An arginine wedged in sequence between another arginine and a proline marked this site on a metallo-beta-lactamase domain-containing protein from Magnetospirillum. The site also took in a second arginine-rich loop and the hydrophobic residues at the target's N-terminus. The binder was a helical minibinder of 63 residues.

Target sequence: MLLNLVHLLPDPSGALICPKERLVAIADPCRDGDKPKTIGDVIKQVATVLRQRRPARVVWMGHALPTLVGATGTHKDDLIRLIDTTEWWWISDRTVPADLPGQAGTELKVGGLTLRVGPTSGRLPGEVNAGLSPQASYDGATYPCYVLDGRRLILPAFGPRPDGGCDVMSPPIQSLFRRPFQVLMLAGGRILTRPRPRLDGAKPATSGGGGRRLSLFGETEP

Starting binder: LKEILETLKRMMEALNRILDRIEDNDEPSKEEKDLSYDVMDILDVLEAMYEYFDKKKEEEERQ

Predicted starting complex, target first:
């Protein structure tokens, strides 16, 4: 996928890959009161992505995982071992515990990208957001998903636990897009597309406009 | 390859200006909504072409 002329790869885990910047971005899937096993499963999935993608830089978008680890001490050593393998950034609107390694901020600018949890009110091209946990229904099932219109990208919640999300047709998602948006669904290790959601009074999408099946000179990678 | 990428960029910029005009209207007509979908379909193709040729240009510059 292309965002502000930056080539990006979706990952079946919900991580975002920027090959040119050797960067992986992850939207925090954790919530207050998550159990130690849930935290452990998230950390294991992070380890899997890092072994596969071998990034120089990791951007963690959200506060919940580090807050839970800092408060409980659970899985702290495992998390620190992962952080120490990369240039690690905590990007959040809230304070991250000071006893965890890594750099903290409210946003990170990387090439043509601006990574931040909360969306800005402007039409800044290349904005990458988290914290909404977008999901879409397809063929009787609900999936976490990427949502994009070529100027803004909303990340899915990371990892194997895709519940409590925000439907892409609901006002919190709809209000962030002033043009038709595309949806990339995470379906059991595959990435599925569907026709762009139609708004009232719009004609049905053509089959070419409904999904990313473009193969003029290359193919979309899962 | 540089000329192809600049041409694609100019085409995408022109289509983005069309979308920006539609977006500035808080109550777009049915025809404007339908146009936005057709423009997004064209942008999908141009973006795929841009990714392909940008990757190819990068490979040539490694020599």
């Amino acid at each position: 996928m292309l965002l502000n002329l930056v080539h990006l790869l979706p990952d079946p885990s919900g991580a975002l890959i920027c090959p040119k910047e050797r960067l992986v971005a992850i939207a925090d899937p954790c919530r207050d009161g998550d159990k130690p096993k849930t935290i452990g499963d998230v950390i294991k999935q992070v380890a899997t992505v890092l072994r596969q993608r071998r990034p120089a830089r990791v951007v963690w978008m959200g506060h919940a995982l580090p807050t839970l680890v800092g408060a409980t001490g659970t899985h702290k050593d495992d998390l620190i071992r992962l952080i120490d393998t990369t240039e690690w950034w905590w990007i959040s609107d809230r304070t991250v515990p000071a006893d965890l390694p890594g750099q903290a901020g409210t946003e990170l600018k990387v090439g043509g990208l601006t990574l931040r949890v909360g969306p800005t009110s402007g039409r800044l091209p290349g904005e990458v957001n988290a914290g909404l946990s977008p999901q879409a229904s397809y063929d009787g099932a609900t999936y976490p998903c990427y949502v994009l219109d070529g100027r803004r990208l909303i990340l899915p919640a990371f990892g194997p636990r895709p519940d409590g999300g925000c439907d892409v047709m609901s006002p919190p998602i709809q209000s962030l897009f002033r043009r038709p948006f595309q949806v990339l669904m995470l379906a059991g290790g595959r990435i599925l597309t569907r026709p762009r959601p139609r708004l009232d009074g719009a004609k049905p999408a053509t089959s070419g406009g409904g999904g990313r099946r473009l193969s003029l000179f290359g193919e979309t990678e899962p | 390859l540089k000329e192809i990428l600049e041409t694609l960029k100019r085409m995408m910029e022109a289509l983005n200006r069309i979308l920006d005009r539609i977006e500035d209207n808080d109550e777009p007509s049915k025809e404007e909504k339908d146009l936005s979908y057709d423009v997004m379909d064209i942008l999908d193709v141009l973006e795929a072409m841009y990714e392909y040729f940008d990757k190819k240009k990068e490979e040539e510059e490694r020599q």

All structures and binding effects here were computed rather than measured, and may be mistaken.

At the start, the binder's first helix presented Asp20, Glu23 and Asp24 to a cluster of target arginines that included Arg179. The second helix laid Tyr37 and Met40 against the target's Pro180 and Arg196, then carried Glu47, Tyr50 and Glu51 to its N-terminus. Each candidate was built from the best design so far, the incumbent, and all substitutions were in the binder.

After D34L/Y37W, the first candidate was predicted to bind more loosely. Asp34 had hydrogen-bonded to the backbone of the target's Lys203, which a leucine side chain cannot do. Tyr37 had rested on the target's Pro180 and Arg196 and hydrogen-bonded to the backbone of Pro197 and Leu199. In a shifted pose, tryptophan lay against that same loop at Arg198, Leu199 and Pro204, but without those bonds. Either loss could have mattered.

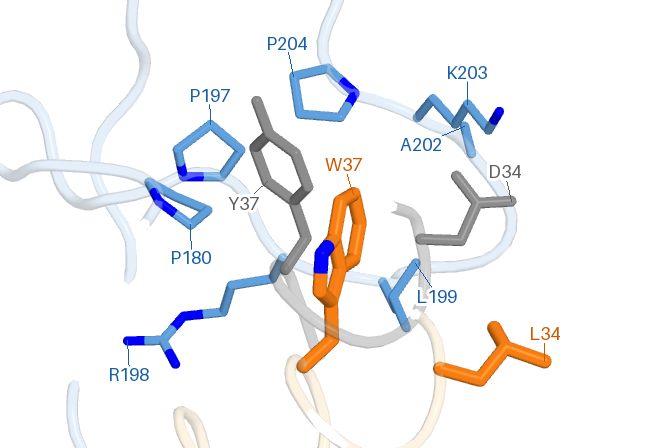
Y37W and D34L near target Pro180, Arg198, Leu199 and Lys203, with old side chains in gray, new ones in orange and target residues in blue. In every panel, a dashed line is a polar contact in that particular model; the text follows the consensus of the predictions, so the two can differ.

The candidate carrying E47Q/K55E matched the incumbent in predicted binding and was not kept. Gln47 leaned on the target's Leu2 just as glutamate had, suggesting that this contact did not need the charge. Lys55 had only grazed the target's Glu221, and its replacement found no lasting partner.

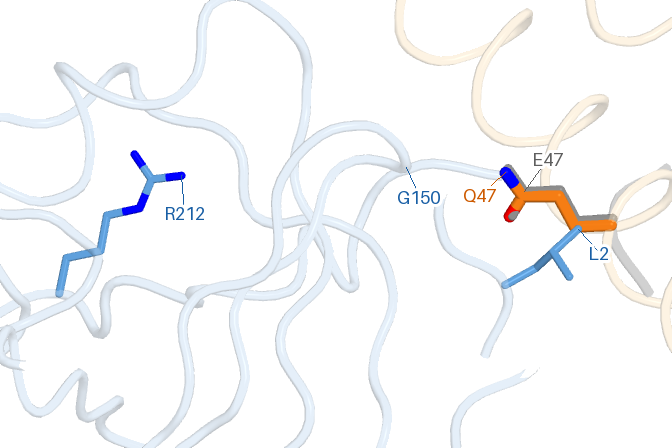
E47Q with target Leu2, Gly150 and Arg212.

In the model, E23N/Y37R appeared to compromise binding severely. The candidate could not be placed reliably, so only the old contacts offered clues. Glu23 had formed salt bridges with the target's Arg123 and Arg179, which neutral asparagine cannot make. Arginine at 37 replaced an aromatic ring with a positive charge, beside a target loop already rich in arginine.

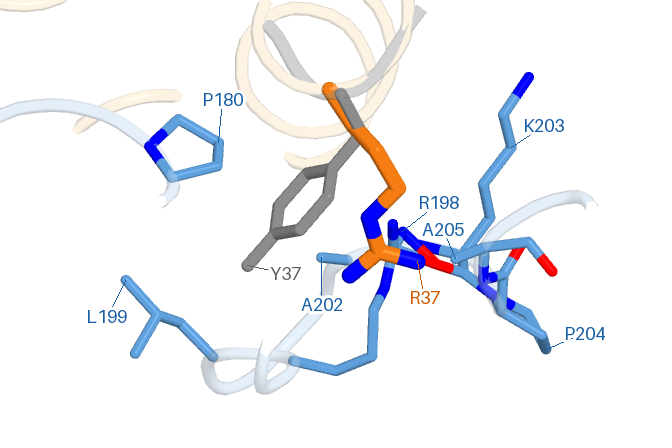
Y37R, laid onto the earlier design's pose, near target Pro180, Arg198 and Leu199.

With D20I/Y37F, binding was expected to be far weaker, and again no dependable pose emerged. Asp20 had paired with the target's Arg123, Arg151 and Arg179, and isoleucine offered them no countercharge. Phenylalanine kept the ring at 37 but lacked the hydroxyl available for hydrogen bonding. Since both changed together, this did not prove the hydroxyl essential.

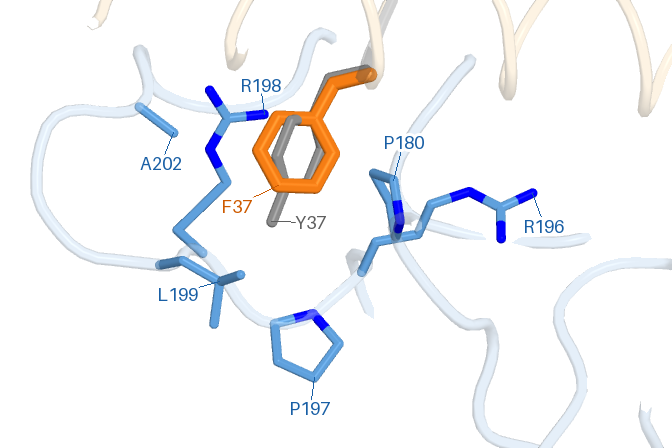
Y37F, laid onto the earlier design's pose, near target Pro180, Pro197 and Leu199.

The D34N/F53Q candidate underperformed the incumbent in computed binding. The pose moved, and Asn34 merely brushed the target's Arg198, having lost aspartate's hydrogen bond to Lys203. Asparagine is nearly the same shape, so the missing charge was a plausible cause. Position 53 had no steady contact in either form, though losing phenylalanine might have affected the binder's own structure.

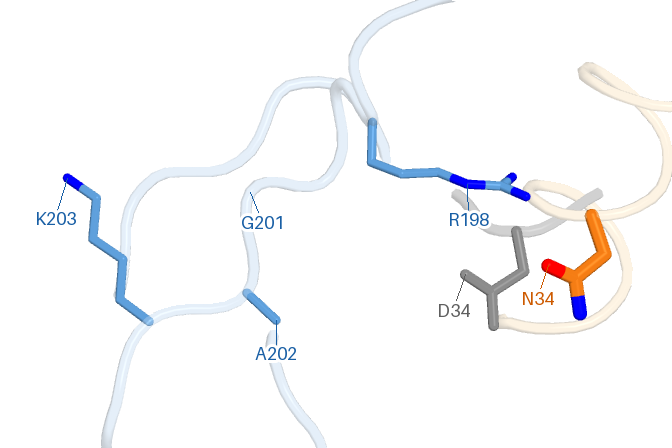
D34N with target Arg198, Ala202 and Lys203.

The prediction for E23Q/D34G/Y37I/Y50M was a large loss of binding, with no trustworthy pose. These substitutions removed acids facing the target's Arg179 and Lys203, the ring beside its Pro180, and the ring covering its Leu2 and Leu5. Glycine also tends to destabilize helices. The blame could not be divided.

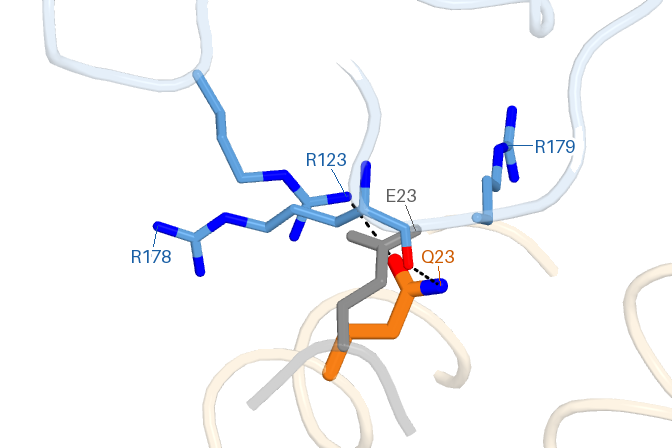
E23Q with target Arg123, Arg178 and Arg179.

After L19A/E23A, the binder was predicted to bind tighter, and this candidate became the incumbent. Ala19 still touched the target's Arg179, as leucine had. Ala23 gave up glutamate's salt bridges and backbone hydrogen bond but stayed against the target's Arg178. In the adjusted pose, the binder's Asp24 gained a salt bridge to Arg178, and its Asp34 paired with the target's Arg198.

Smaller, helix-friendly side chains may have let the binder settle more favorably. Glu23 was evidently dispensable in this setting, which cast more suspicion on the other substitutions in the earlier candidates that replaced it.

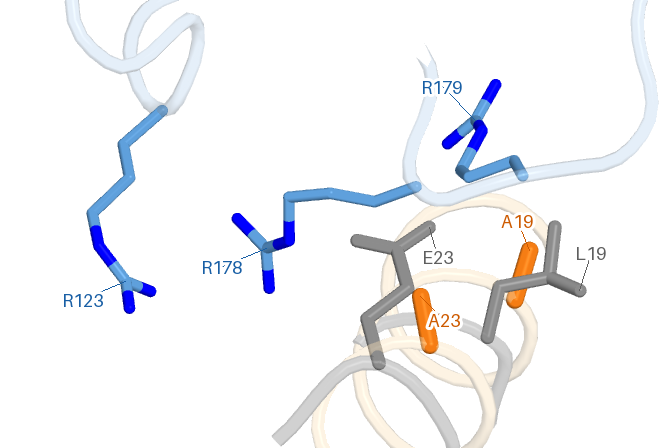
E23A and L19A with target Arg123, Arg178 and Arg179.

Carrying D34Y/Y52I, the next candidate fell short of the incumbent in modelled binding. Tyr34 traded the salt bridge with the target's Arg198 for a glancing touch on Ala202. Position 52 had no steady contact before or after, so the lost charge pair was the likelier explanation.

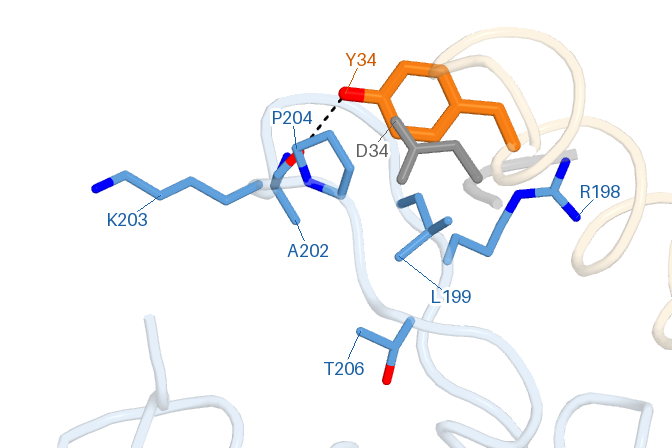
D34Y with target Arg198, Ala202 and Lys203.

D34Q/L43E appeared, by prediction, to weaken binding drastically, and left the pose uncertain. Glutamine also removed the charge facing the target's Arg198. Leu43 had hardly reached the target's Arg179, but glutamate there may have disturbed the binder's own packing, which could account for the larger drop.

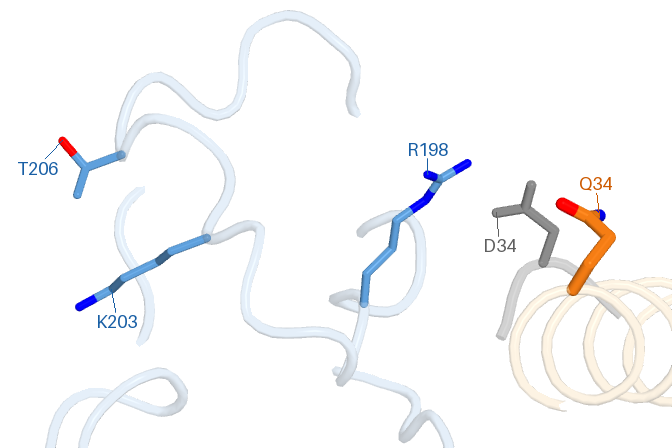
D34Q with target Arg198, Lys203 and Thr206.

With K33R/E51I/F53Y/D54E, tighter binding was expected, and the candidate took over as incumbent. Glu51 had hydrogen-bonded to the target's His7 and Met1 backbone. Ile51 instead nestled against the target's Leu2 and His7, a reasonable match for a largely hydrophobic patch. Arg33 and Glu54 made only faint contact, with the target's Leu199 and Lys20 respectively, and Tyr53 made nothing lasting.

The pose shifted, and the binder's Asp24 lost its salt bridge to the target's Arg123. Ile51 was the most visible improvement, but no candidate tested it alone.

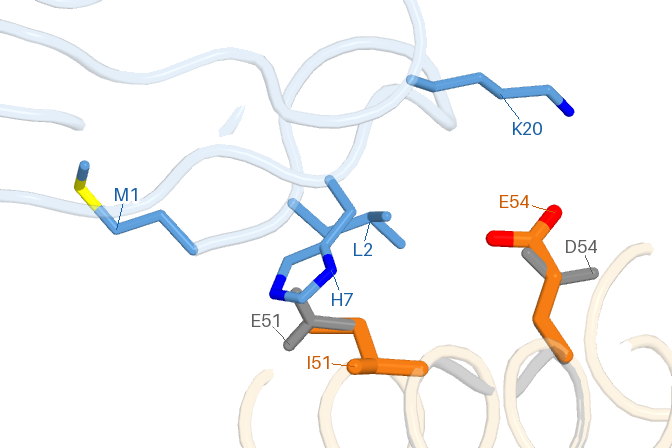
E51I and D54E with target Met1, Leu2, His7 and Lys20, the old binder laid onto the new pose.

The Y37L/M40I candidate trailed the incumbent badly in predicted binding. Leu37 lost tyrosine's backbone hydrogen bonds and scarcely reached the target's Arg198. Met40 had spanned the target's Asp149, Arg179, Pro180 and Arg196, whereas the shorter, branched isoleucine met only Pro180. The binder's Asp34 salt bridge and Ser36 contact also went. Hydrophobicity alone seemed insufficient here without the right reach and shape.

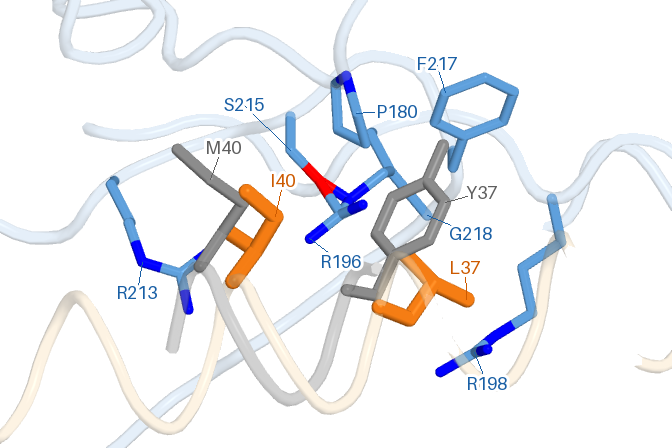
Y37L and M40I near target Pro180, Arg196 and Arg198.

In the calculation, E47A/K55V appeared to boost binding, and both substitutions were carried forward. Ala47 kept glutamate's contact with the target's Leu2, and Val55 lightly touched its His7. As the pose shifted, the binder's Ile51 also reached the target's Met1, although Tyr37 lost its hydrogen bond to the target's Pro197.

Since E47Q/K55E had been neutral, removing the charge at 47 was probably not the whole story, and a less polar surface with smaller side chains may have helped. In this new incumbent, the binder's Arg33 paired with the target's Asp200.

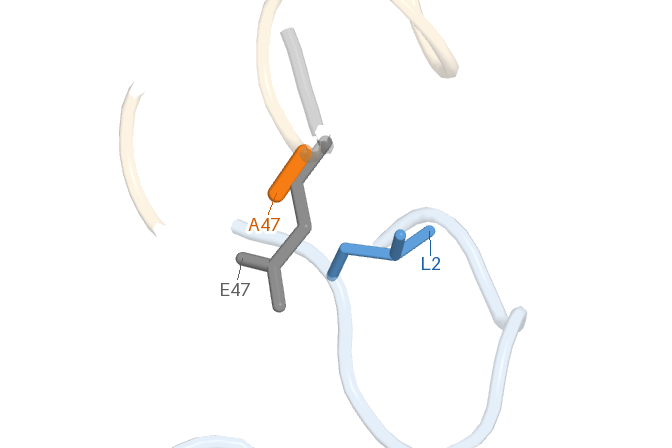
E47A with target Leu2.

After D41W/D44Y, the binder was predicted to bind far more loosely. Both aspartates had formed salt bridges with the target's Arg196. Trp41 instead lay on the target's Ser215 and Leu216, and Tyr44 on its Gln182. The binder moved, losing the salt bridges from its Arg33 and Asp34 as well. The new aromatic contacts apparently could not make up for that network.

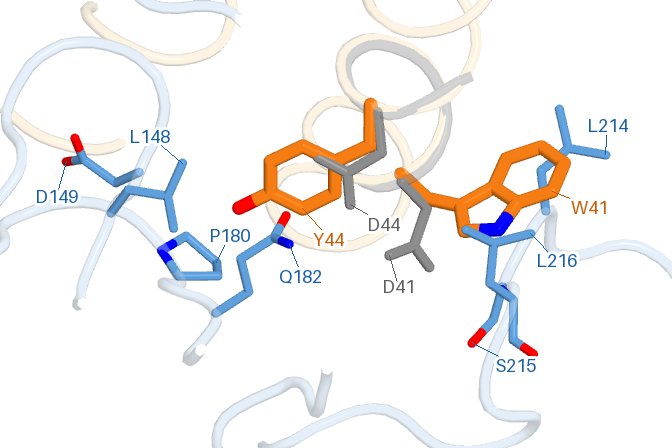
D44Y and D41W near target Gln182, Ser215 and Leu216, the old binder laid onto the new pose.

The candidate with D24H/D34N/D41E/I51V fell far below the incumbent in computed binding and had no reliable pose. It removed the acids paired with the target's Arg178 and Arg198, lengthened one paired with Arg196, and shortened the side chain covering Met1, Leu2 and His7. Several disturbances along the interface may have added up.

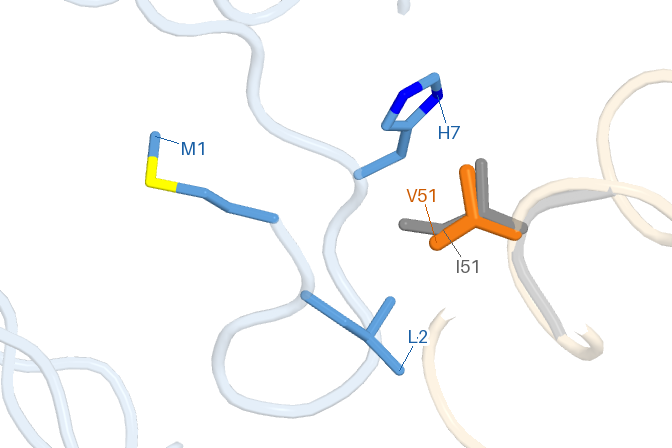
I51V, laid onto the earlier design's pose, with target Met1, Leu2 and His7.

A19S/M40E appeared in the model to cost a great deal of binding. Glu40 did form a salt bridge with the target's Arg179, but gave up methionine's broad packing and its backbone hydrogen bond to Arg196. Ser19 lost alanine's marginal touch on that Arg179, and the shifted binder lost Arg33's salt bridge. Even among arginines, position 40 seemed better served by a flexible nonpolar chain than by an acid.

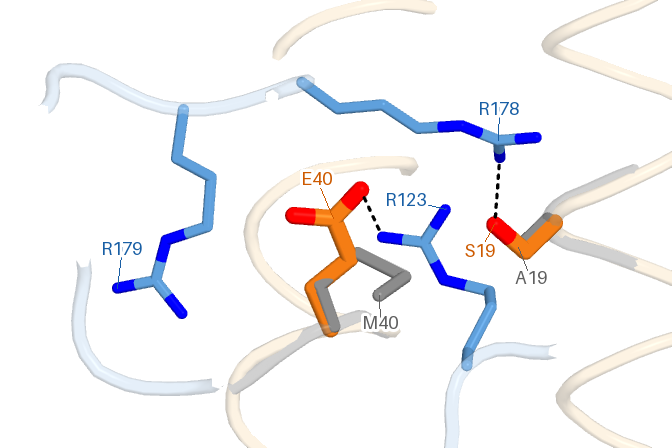
M40E and A19S near target Arg123, Arg178 and Arg179, the old binder laid onto the new pose.

With Y37D/I51V, much weaker binding was expected. Asp37 formed a salt bridge with the target's Arg198, but lost tyrosine's contacts with Pro180 and Arg196 and its hydrogen bond to Leu199. The binder's Asp34 no longer paired with Arg198, so one salt bridge had merely replaced another, and Arg33's was lost too. Val51 retained the target's Leu2 and His7 but not Met1.

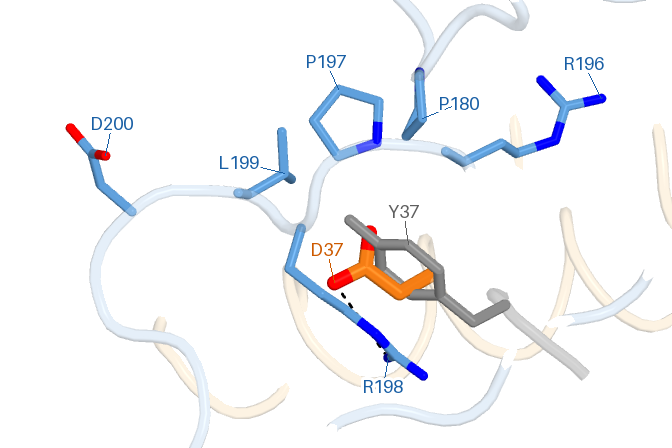
Y37D with target Pro180, Arg196, Arg198 and Leu199.

The D20W/D24Q candidate greatly underperformed the incumbent in predicted binding and could not be positioned with confidence. Asp20 had paired with the target's Arg151 and Arg179, and Asp24 with its Arg178. Removing both charges, while adding a bulky indole, probably left the first helix a poor match for the arginine cluster.

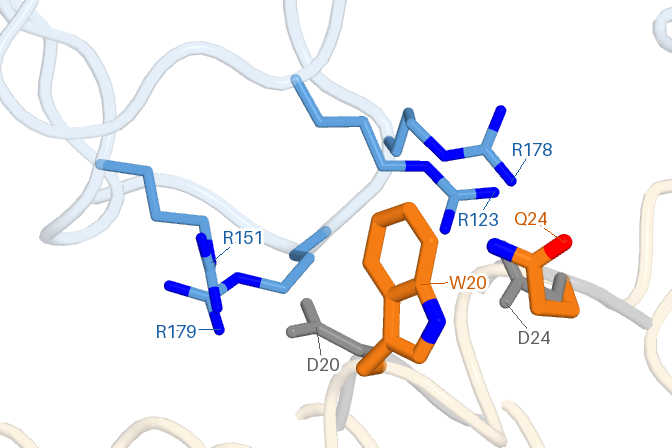
D20W and D24Q, laid onto the earlier design's pose, with target Arg123, Arg151, Arg178 and Arg179.

By prediction, M40L/Y50F appeared to compromise binding. Phe50 covered the target's Leu2 and Leu5 as tyrosine had. Leu40 held on to the target's Pro180 and Arg196 but no longer reached Asp149 or Arg179, and the shifted pose lost contacts from the binder's Arg33 and Ser36. Some backbone hydrogen bonds were gained elsewhere, but apparently did not offset the loss of methionine's reach.

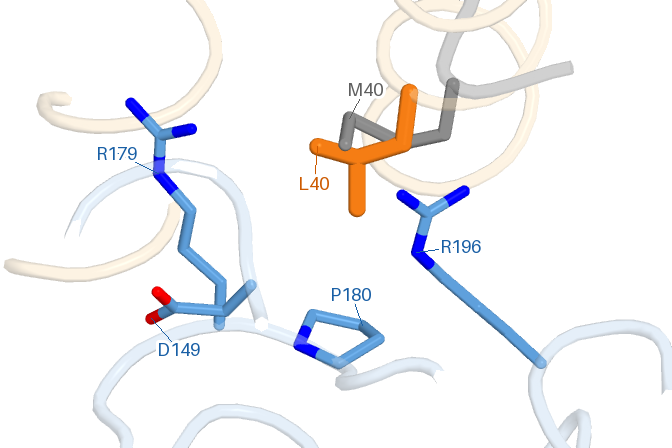
M40L with target Asp149, Arg179, Pro180 and Arg196.

The best design overall combined L19A/E23A, K33R/E51I/F53Y/D54E and E47A/K55V. It was predicted to bind far better than the starting binder, with a confidently modelled interface.

Final binder: LKEILETLKRMMEALNRIADRIADNDEPSKEERDLSYDVMDILDVLAAMYIYYEVKKEEEERQ

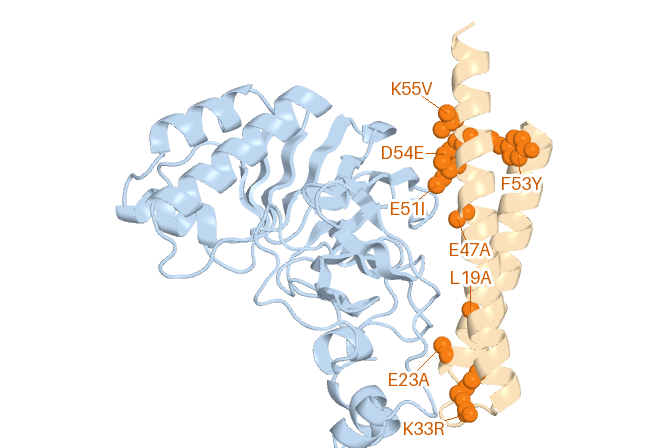
The whole final complex, with the target in pale blue, the binder in pale orange and the side chains that differ from the start as orange spheres.

Substitutions always came in groups, so preferences at single positions remained inferences. At the center, the predictions favored a binder with Tyr37, packing over the target's Pro180, Arg196 and Arg198 and hydrogen-bonding to the Leu199 backbone, and with Met40 reaching across Asp149, Arg179, Pro180 and Arg196. Every candidate that replaced either fared worse.

Around that center, they favored aspartates facing the target's arginines: Asp20 for Arg151 and Arg179, Asp24 for Arg178, Asp34 for Arg198, and Asp41 and Asp44 for Arg196. The binder's Arg33 supplied the opposite charge for the target's Asp200, and small alanines suited binder positions 19 and 23. Against the target's Met1, Leu2, Leu5 and His7, the preferred surface was largely nonpolar, built from Ala47, an aromatic ring at 50 and Ile51.

The things to avoid, on these predictions, were neutralizing the paired aspartates, replacing them with bulky aromatics, and trading the packing at 37 or 40 for an extra salt bridge.